Target, a PemK-like protein from Rhodobacterales: MTDSDTPKIGQVWRYPYLWSHEADAGRIEGAKQRPTAVSLLTTNKEGEDVVMLVPLTTLDPAGNPFAVKVPETELRRAGLDPAVQAWVIANEYNFEAYKRTYYLEPGAHQGQFSSMFIKLVQGKMVEAIKSRKAKGVSRN

Starting design, an 80-residue minibinder: EKLIKKATIDFSKYKGENEEEVWRQLETIFAGLLYYELNKDKEKVDKKEAKEFQKEVKKAVKILKKAGVNVEAEEVEFNN

In silico complex, binder last:
Amino acid sequence: MTDSDTPKIGQVWRYPYLWSHEADAGRIEGAKQRPTAVSLLTTNKEGEDVVMLVPLTTLDPAGNPFAVKVPETELRRAGLDPAVQAWVIANEYNFEAYKRTYYLEPGAHQGQFSSMFIKLVQGKMVEAIKSRKAKGVSRN
Amino acid sequence: EKLIKKATIDFSKYKGENEEEVWRQLETIFAGLLYYELNKDKEKVDKKEAKEFQKEVKKAVKILKKAGVNVEAEEVEFNN
Repeated sequence: MTDSDTPKIGQVWRYPYLWSHEADAGRIEGAKQRPTAVSLLTTNKEGEDVVMLVPLTTLDPAGNPFAVKVPETELRRAGLDPAVQAWVIANEYNFEAYKRTYYLEPGAHQGQFSSMFIKLVQGKMVEAIKSRKAKGVSRN
Repeated sequence: EKLIKKATIDFSKYKGENEEEVWRQLETIFAGLLYYELNKDKEKVDKKEAKEFQKEVKKAVKILKKAGVNVEAEEVEFNN
């Protein structure tokens, strides 16, 4: 497996993200592919990469304090249209083992946020978790 | 001060009980890992804050183990 096929922090992938409200309603699959960012990597006992994924949206998050607007320069880094406003929603995440599902497919990698921007996202995630406002969905 | 740099999470003995509490403790582990990522390139880390994160991580690891979720933590030392 080449380095380009392995997820890395800051990378943006097309991914069938499952929102917490969809999971609460009993859905087990995301309705659409959407840009998602790798915010954290860890490992399971089989040595597989386990990824923590946060979604991007083009819908105005209207007062969500954990939404992080993506600057034009970062949209370009992520392989996204810089003319279309987008936000990372840092109080939601999907969690999965990379090799256990086909949702993070080779070739779905679109780009990569700068270290500075992904750290801003990570900071908002910590804030959301500590205030108990984060909602996670396991995809395994 | 030590911070959790990486975690290996083993669900093989987890029976699905107390899911909300287990998830809450996993989020504590995630917060610790994220805290490391935020601080890994800094010259200094806030000693009191780092101790508090690490204390919560250690507590979460114990609770998760009792629930059948083993977390093996890889730690790194920060110079203050």

The site combined a target helix, running through K119, Q122, M125, V126, I129 and K130, with strands carrying L40, M52, Y93 and F95. The binder laid its first helix across this surface, paired its first strand with target T43, and added F53 from its second helix. All structures and outcomes were computed rather than measured, so binding is only ever predicted. Substitutions always refer to the binder, and the baseline is the best design so far, initially the starting one.

## Round 1: L34K

L34K scored far below the baseline. The leucine, on the first helix, had nestled against target L40, Q122, M125 and V126, whereas the variant had no reliable pose. This largely nonpolar pocket probably could not accommodate a charge.

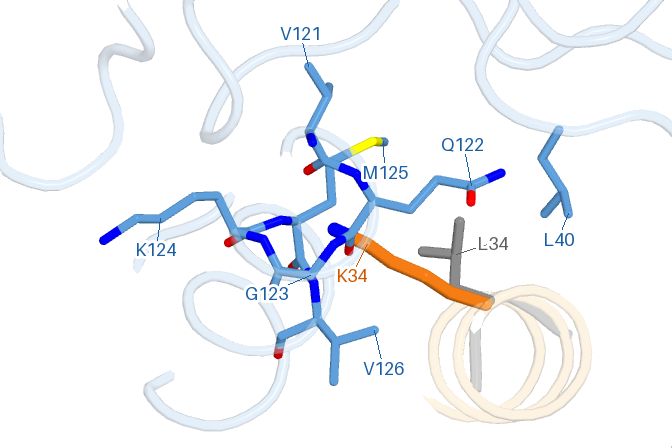
L34K overlaid on the earlier pose near target L40, Q122, M125 and V126, with the old side chain gray, the new one orange and target residues blue. Each close-up shows one of several predicted models, with close polar atoms joined by dashes; some don't hold up in repeat predictions, and the text doesn't count them.

## Round 2: E37K

E37K was a poorer predicted binder. Lysine kept this helix position's contact with target I9 and added target L40, so lost packing was not the explanation. A positive charge may have been unwelcome on a face that included target K119.

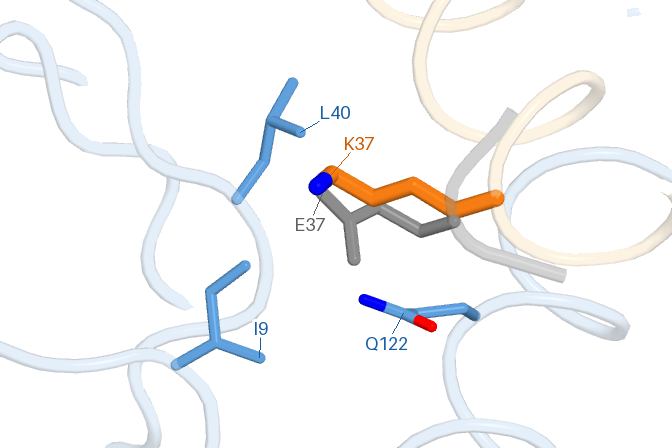
E37K beside target I9, L40 and Q122.

## Round 3: D41Q

D41Q also scored below the baseline. The aspartate, in the loop after the first helix, had formed a salt bridge with target K119. Neutral glutamine only grazed that lysine, suggesting that the charge pairing mattered.

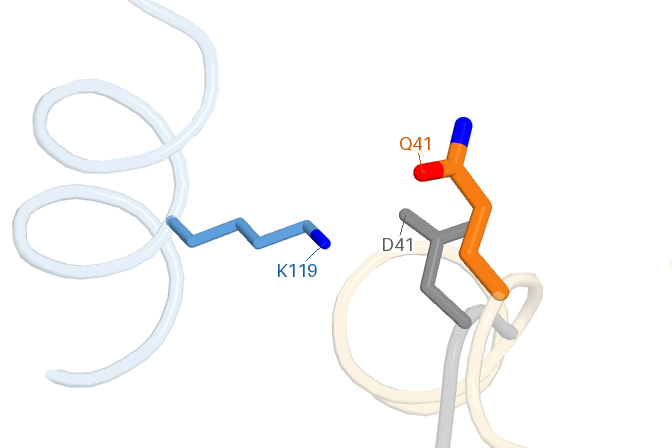
D41Q beside target K119.

## Round 4: W23Q

W23Q scored above the baseline and replaced it. Tryptophan had rested on target F95 and S138, while glutamine hydrogen-bonded to target Y93. Binder L34 also reached target M52. A slimmer, polar side chain apparently suited this part of the first helix, within reach of the tyrosine hydroxyl.

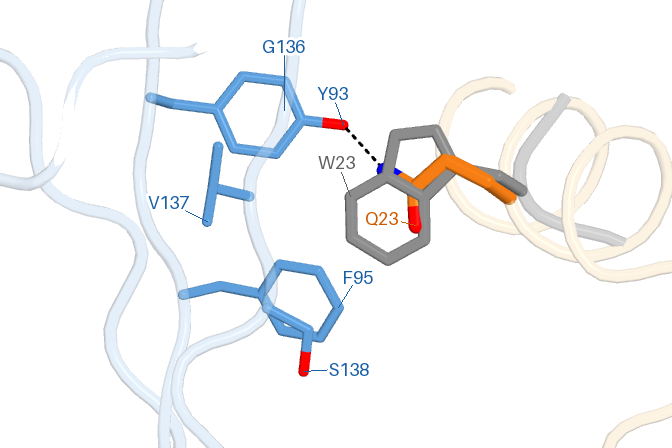
W23Q with target Y93, F95 and S138.

## Round 5: L26N/D41S/F53Y

L26N/D41S/F53Y was a much poorer predicted binder. Position 26 still only brushed target F95, and the new tyrosine kept the packing on target V126 and K130. Serine gave up the salt bridge to target K119, echoing round 3. Hydrogen bonds to target T43 and Y93 also disappeared elsewhere, and no single substitution could be blamed.

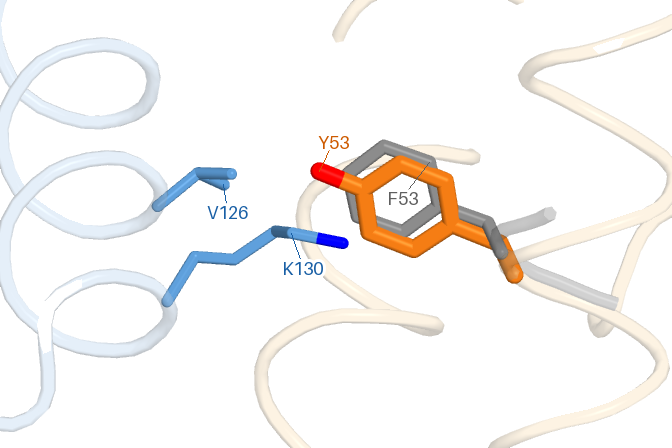
F53Y against target V126 and K130.

## Round 6: A7N/Q23L/E27Y

A7N/Q23L/E27Y fell far below the baseline, and no dependable pose emerged. Binder A7 had bonded through its backbone to target T42 and T43, while Q23 and E27 had hydrogen-bonded to target Y93. Replacing these polar partners with leucine and a bulky ring may have contributed, as may the strand substitution.

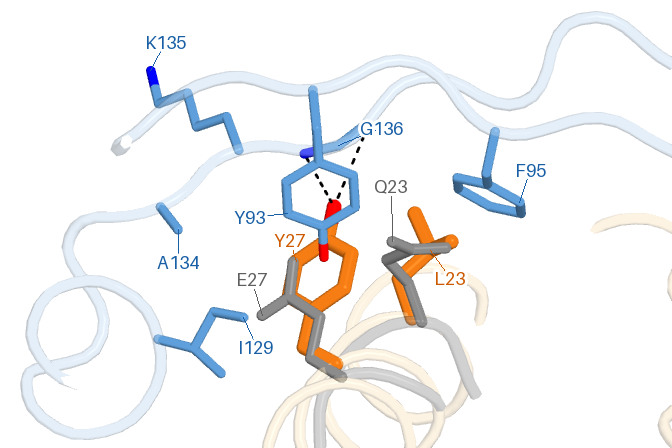
E27Y and Q23L near target Y93, F95 and I129.

## Round 7: I9K/A31N/L33R

With I9K/A31N/L33R, the design scored far lower and again lacked a trustworthy pose. Binder I9 had paired with the backbone of target T43, A31 had touched target I129, and L33 had covered target L40. Larger polar or charged groups plausibly fitted these surfaces badly, though their effects were inseparable.

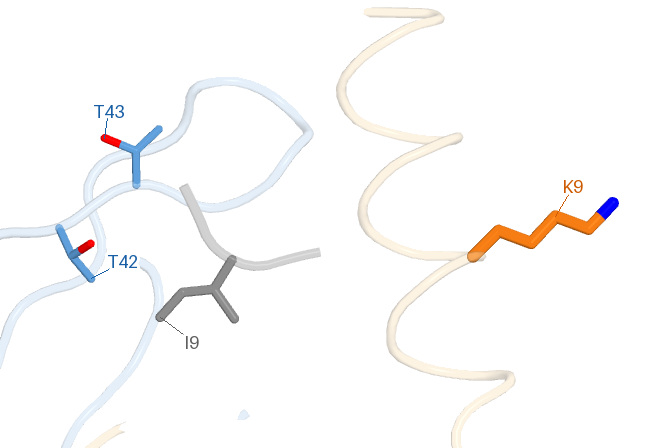
I9K overlaid on the earlier pose near target T42 and T43.

## Round 8: F30Y/L33V/L38R

F30Y/L33V/L38R gave a far poorer predicted binder. Binder F30 had spanned target L40, M52, Y93 and F95, but tyrosine retained only M52. Valine still met target L40, while arginine lost target K119 and Q122, keeping G123. A hydroxyl in a hydrophobic patch and a positive charge near K119 were both plausible costs.

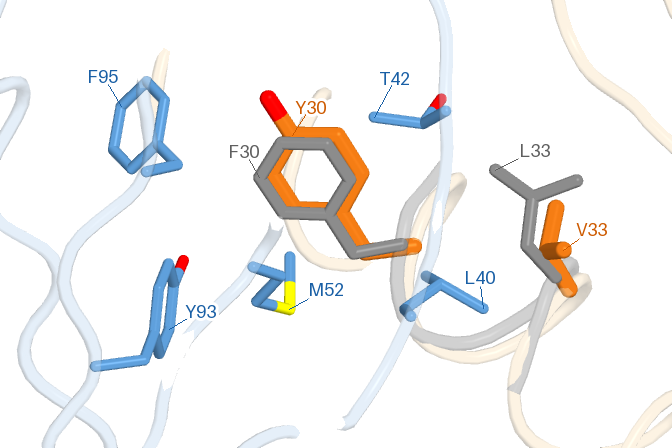
F30Y and L33V with target L40, M52, Y93 and F95.

## Round 9: L38F/D41L/F53V

L38F/D41L/F53V scored well below the baseline. The ring at 38 met only target G123, leucine could not pair with the charge of target K119, and valine left target V126 and hardly reached K130. A new salt bridge from binder E49 to target K130 apparently could not offset these combined losses.

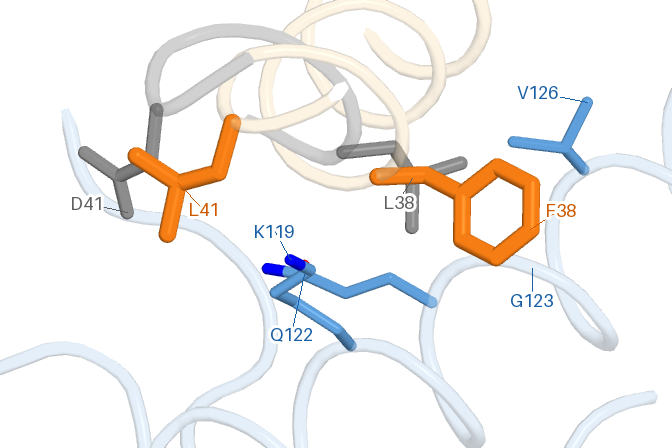
L38F and D41L near target K119, Q122, G123 and V126.

## Round 10: L34H

L34H was a much poorer predicted binder. Histidine kept most of leucine's neighbours but lost target M52, and binder A7 lost its backbone pairing with target T43. As with lysine, polarity seemed a bad match for this pocket, and the flat ring may also have fitted awkwardly.

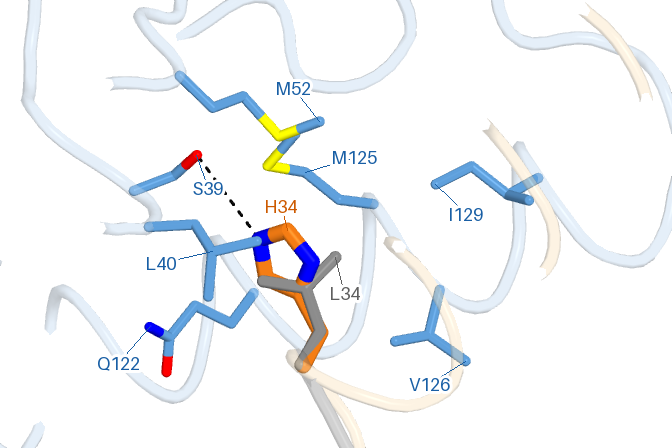
L34H among target L40, M52, Q122, M125 and V126.

## Round 11: L38I

L38I scored higher and became the baseline, carrying W23Q with it. Leucine had touched target K119, Q122 and G123, whereas isoleucine touched only Q122. The contacts did not explain the gain, although the differently branched side chain may have sat more comfortably against the target helix.

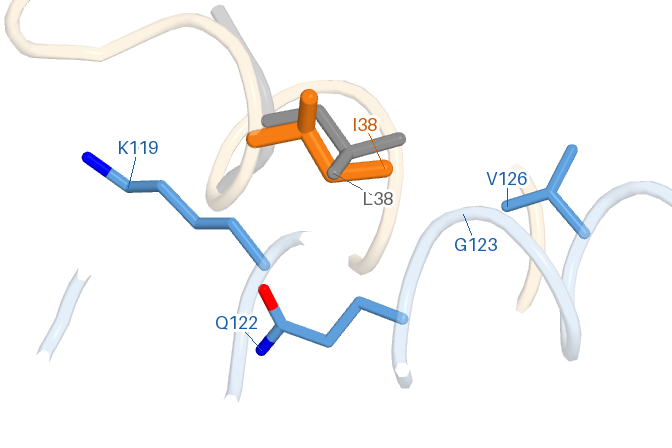
L38I beside target K119, Q122 and G123.

## Round 12: L33Q

L33Q scored about level with the baseline and was not adopted. Glutamine preserved the packing on target L40 and added hydrogen bonds to target T42 and the backbone of L41. These may simply have repaid the cost of taking an amide out of water.

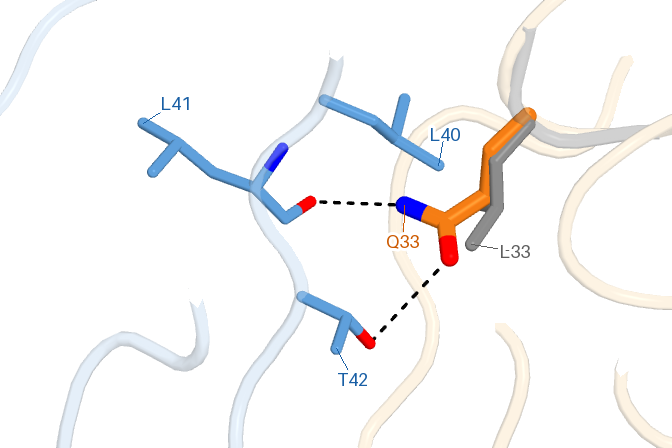
L33Q with target L40, L41 and T42.

## Round 13: A7P/R24Y/E27K

A7P/R24Y/E27K landed far below the baseline. Proline, which has no backbone NH and suits strands poorly, lost the bond to target T42. Tyrosine removed a like-charge pairing with target R132, but lysine abandoned target Y93 for the backbone of A134. The pose shifted, and binder I9 and Q23 lost their hydrogen bonds too, obscuring each substitution's share.

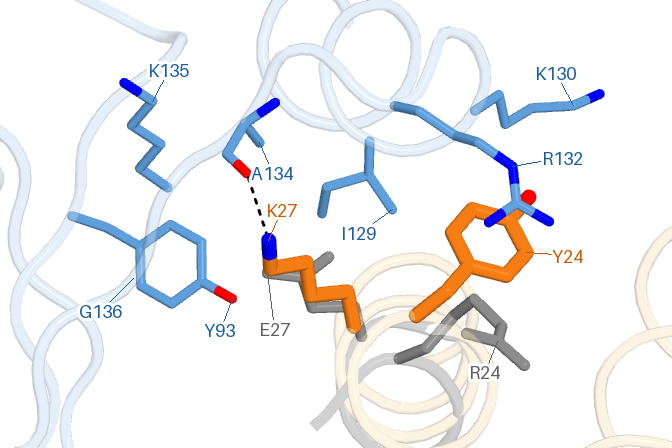
E27K and R24Y near target Y93, R132 and A134.

## Round 14: E37L

E37L left predicted binding essentially unchanged, so the baseline stayed. Leucine touched target I9 and added Q122, while binder Q23 traded target Y93 for the backbone of G136. Position 37 thus seemed not to need a negative charge, pointing to lysine itself as the problem in round 2.

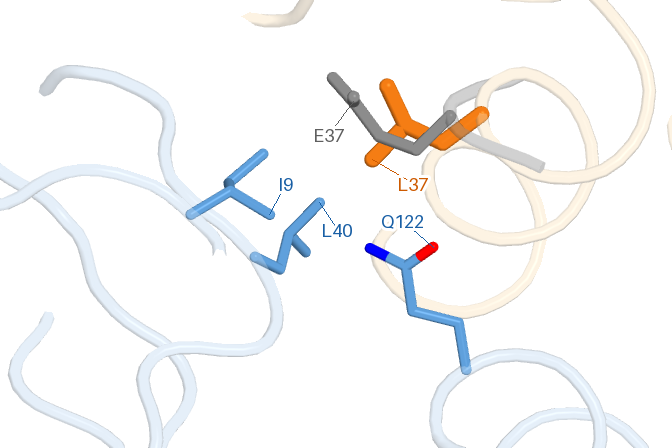
E37L beside target I9, L40 and Q122.

## Round 15: L33E

L33E scored far below the baseline. Glutamate packed on target L40 and hydrogen-bonded to T42, but lacked glutamine's bond to the L41 backbone. A carboxylate cannot donate a hydrogen bond and is costly to bury, which probably explained why such similar shapes fared so differently.

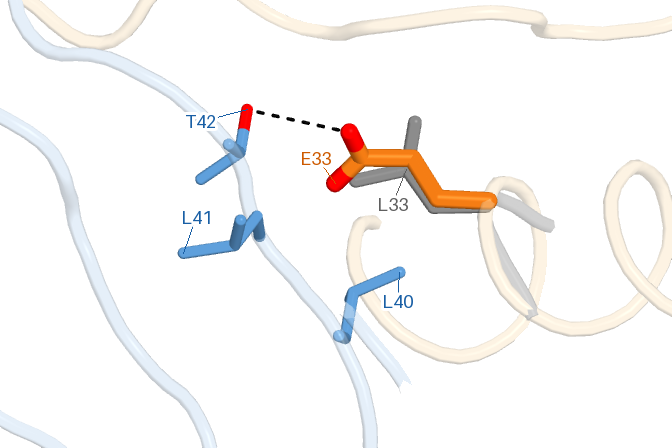
L33E with target L40, L41 and T42.

## Round 16: E27D/L33Q/K65A

E27D/L33Q/K65A was a better predicted binder and became the baseline. The shorter aspartate kept the hydrogen bond to target Y93 but packed on I129 instead. Glutamine repeated its round 12 contacts, and position 65, on the second helix, made no lasting target contact before or after. Binder F11 also settled against target N44, V50 and F95. Since L33Q alone had been neutral, the gain presumably involved the other substitutions or the combination.

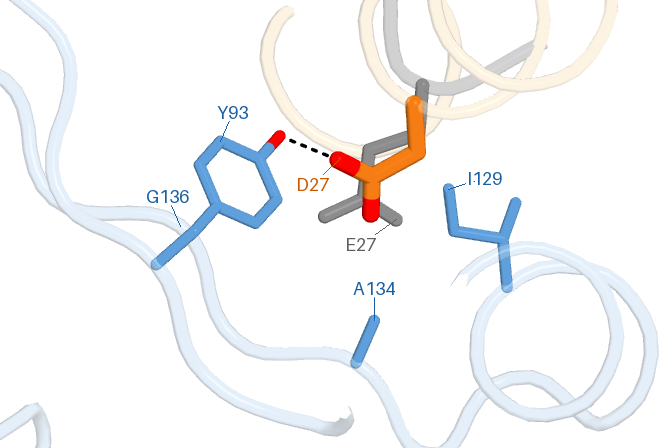
E27D with target Y93 and I129.

## Round 17: L34V

L34V scored far lower than the baseline. Valine kept target L40, Q122 and V126 but fell short of M125, and binder A7 and I9 lost their backbone pairing with the target. Together with the lysine and histidine results, this suggested that the pocket needed leucine's reach and shape as well as its hydrophobicity.

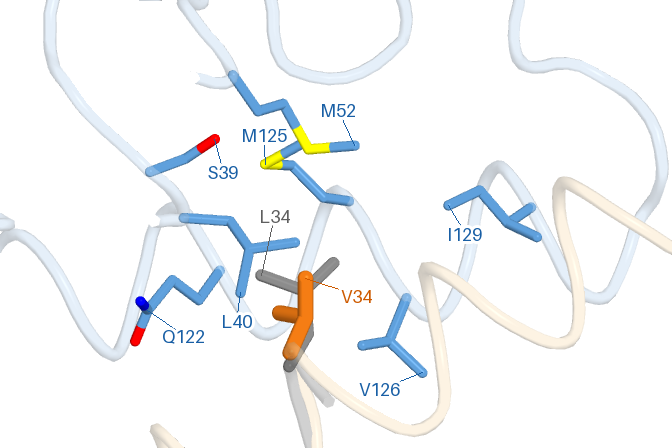
L34V among target L40, Q122, M125 and V126.

## What the target wants

The best design overall came from round 16 and carried W23Q/E27D/L33Q/L38I/K65A. It was a far better predicted binder than the start, with a confidently modelled interface.

Final sequence: EKLIKKATIDFSKYKGENEEEVQRQLDTIFAGQLYYEINKDKEKVDKKEAKEFQKEVKKAVKILAKAGVNVEAEEVEFNN

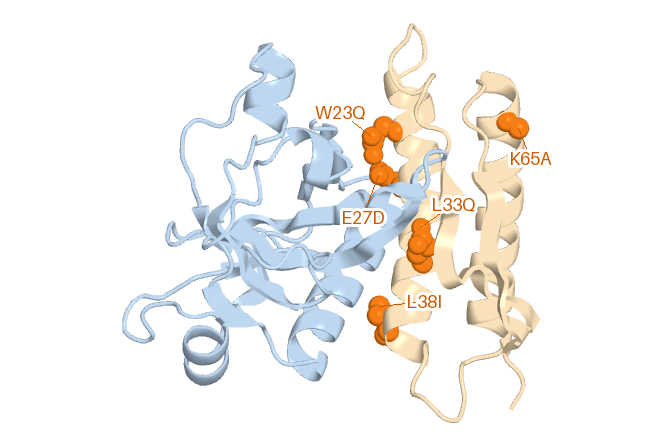
The final complex, with the target pale blue, the binder pale orange and side chains that differ from the start as orange spheres.

The predictions favored a hydrophobic centre, with leucine at binder position 34 filling the pocket of target L40, Q122, M125 and V126. Phenylalanines at 30 and 53 flanked it, though neither was tested alone, and isoleucine was preferred to leucine at 38.

Around that centre, they favored glutamine at 23 and an acid at 27 facing target Y93, aspartate at 41 facing target K119, and backbone pairing from binder positions 7 and 9 to target T43. Position 33 accepted leucine or glutamine, and position 37 glutamate or leucine.

The clearest things to avoid, according to the predictions, were a polar, charged or shorter side chain at 34, a negative charge at 33, a positive charge at 37, and loss of the acid at 41.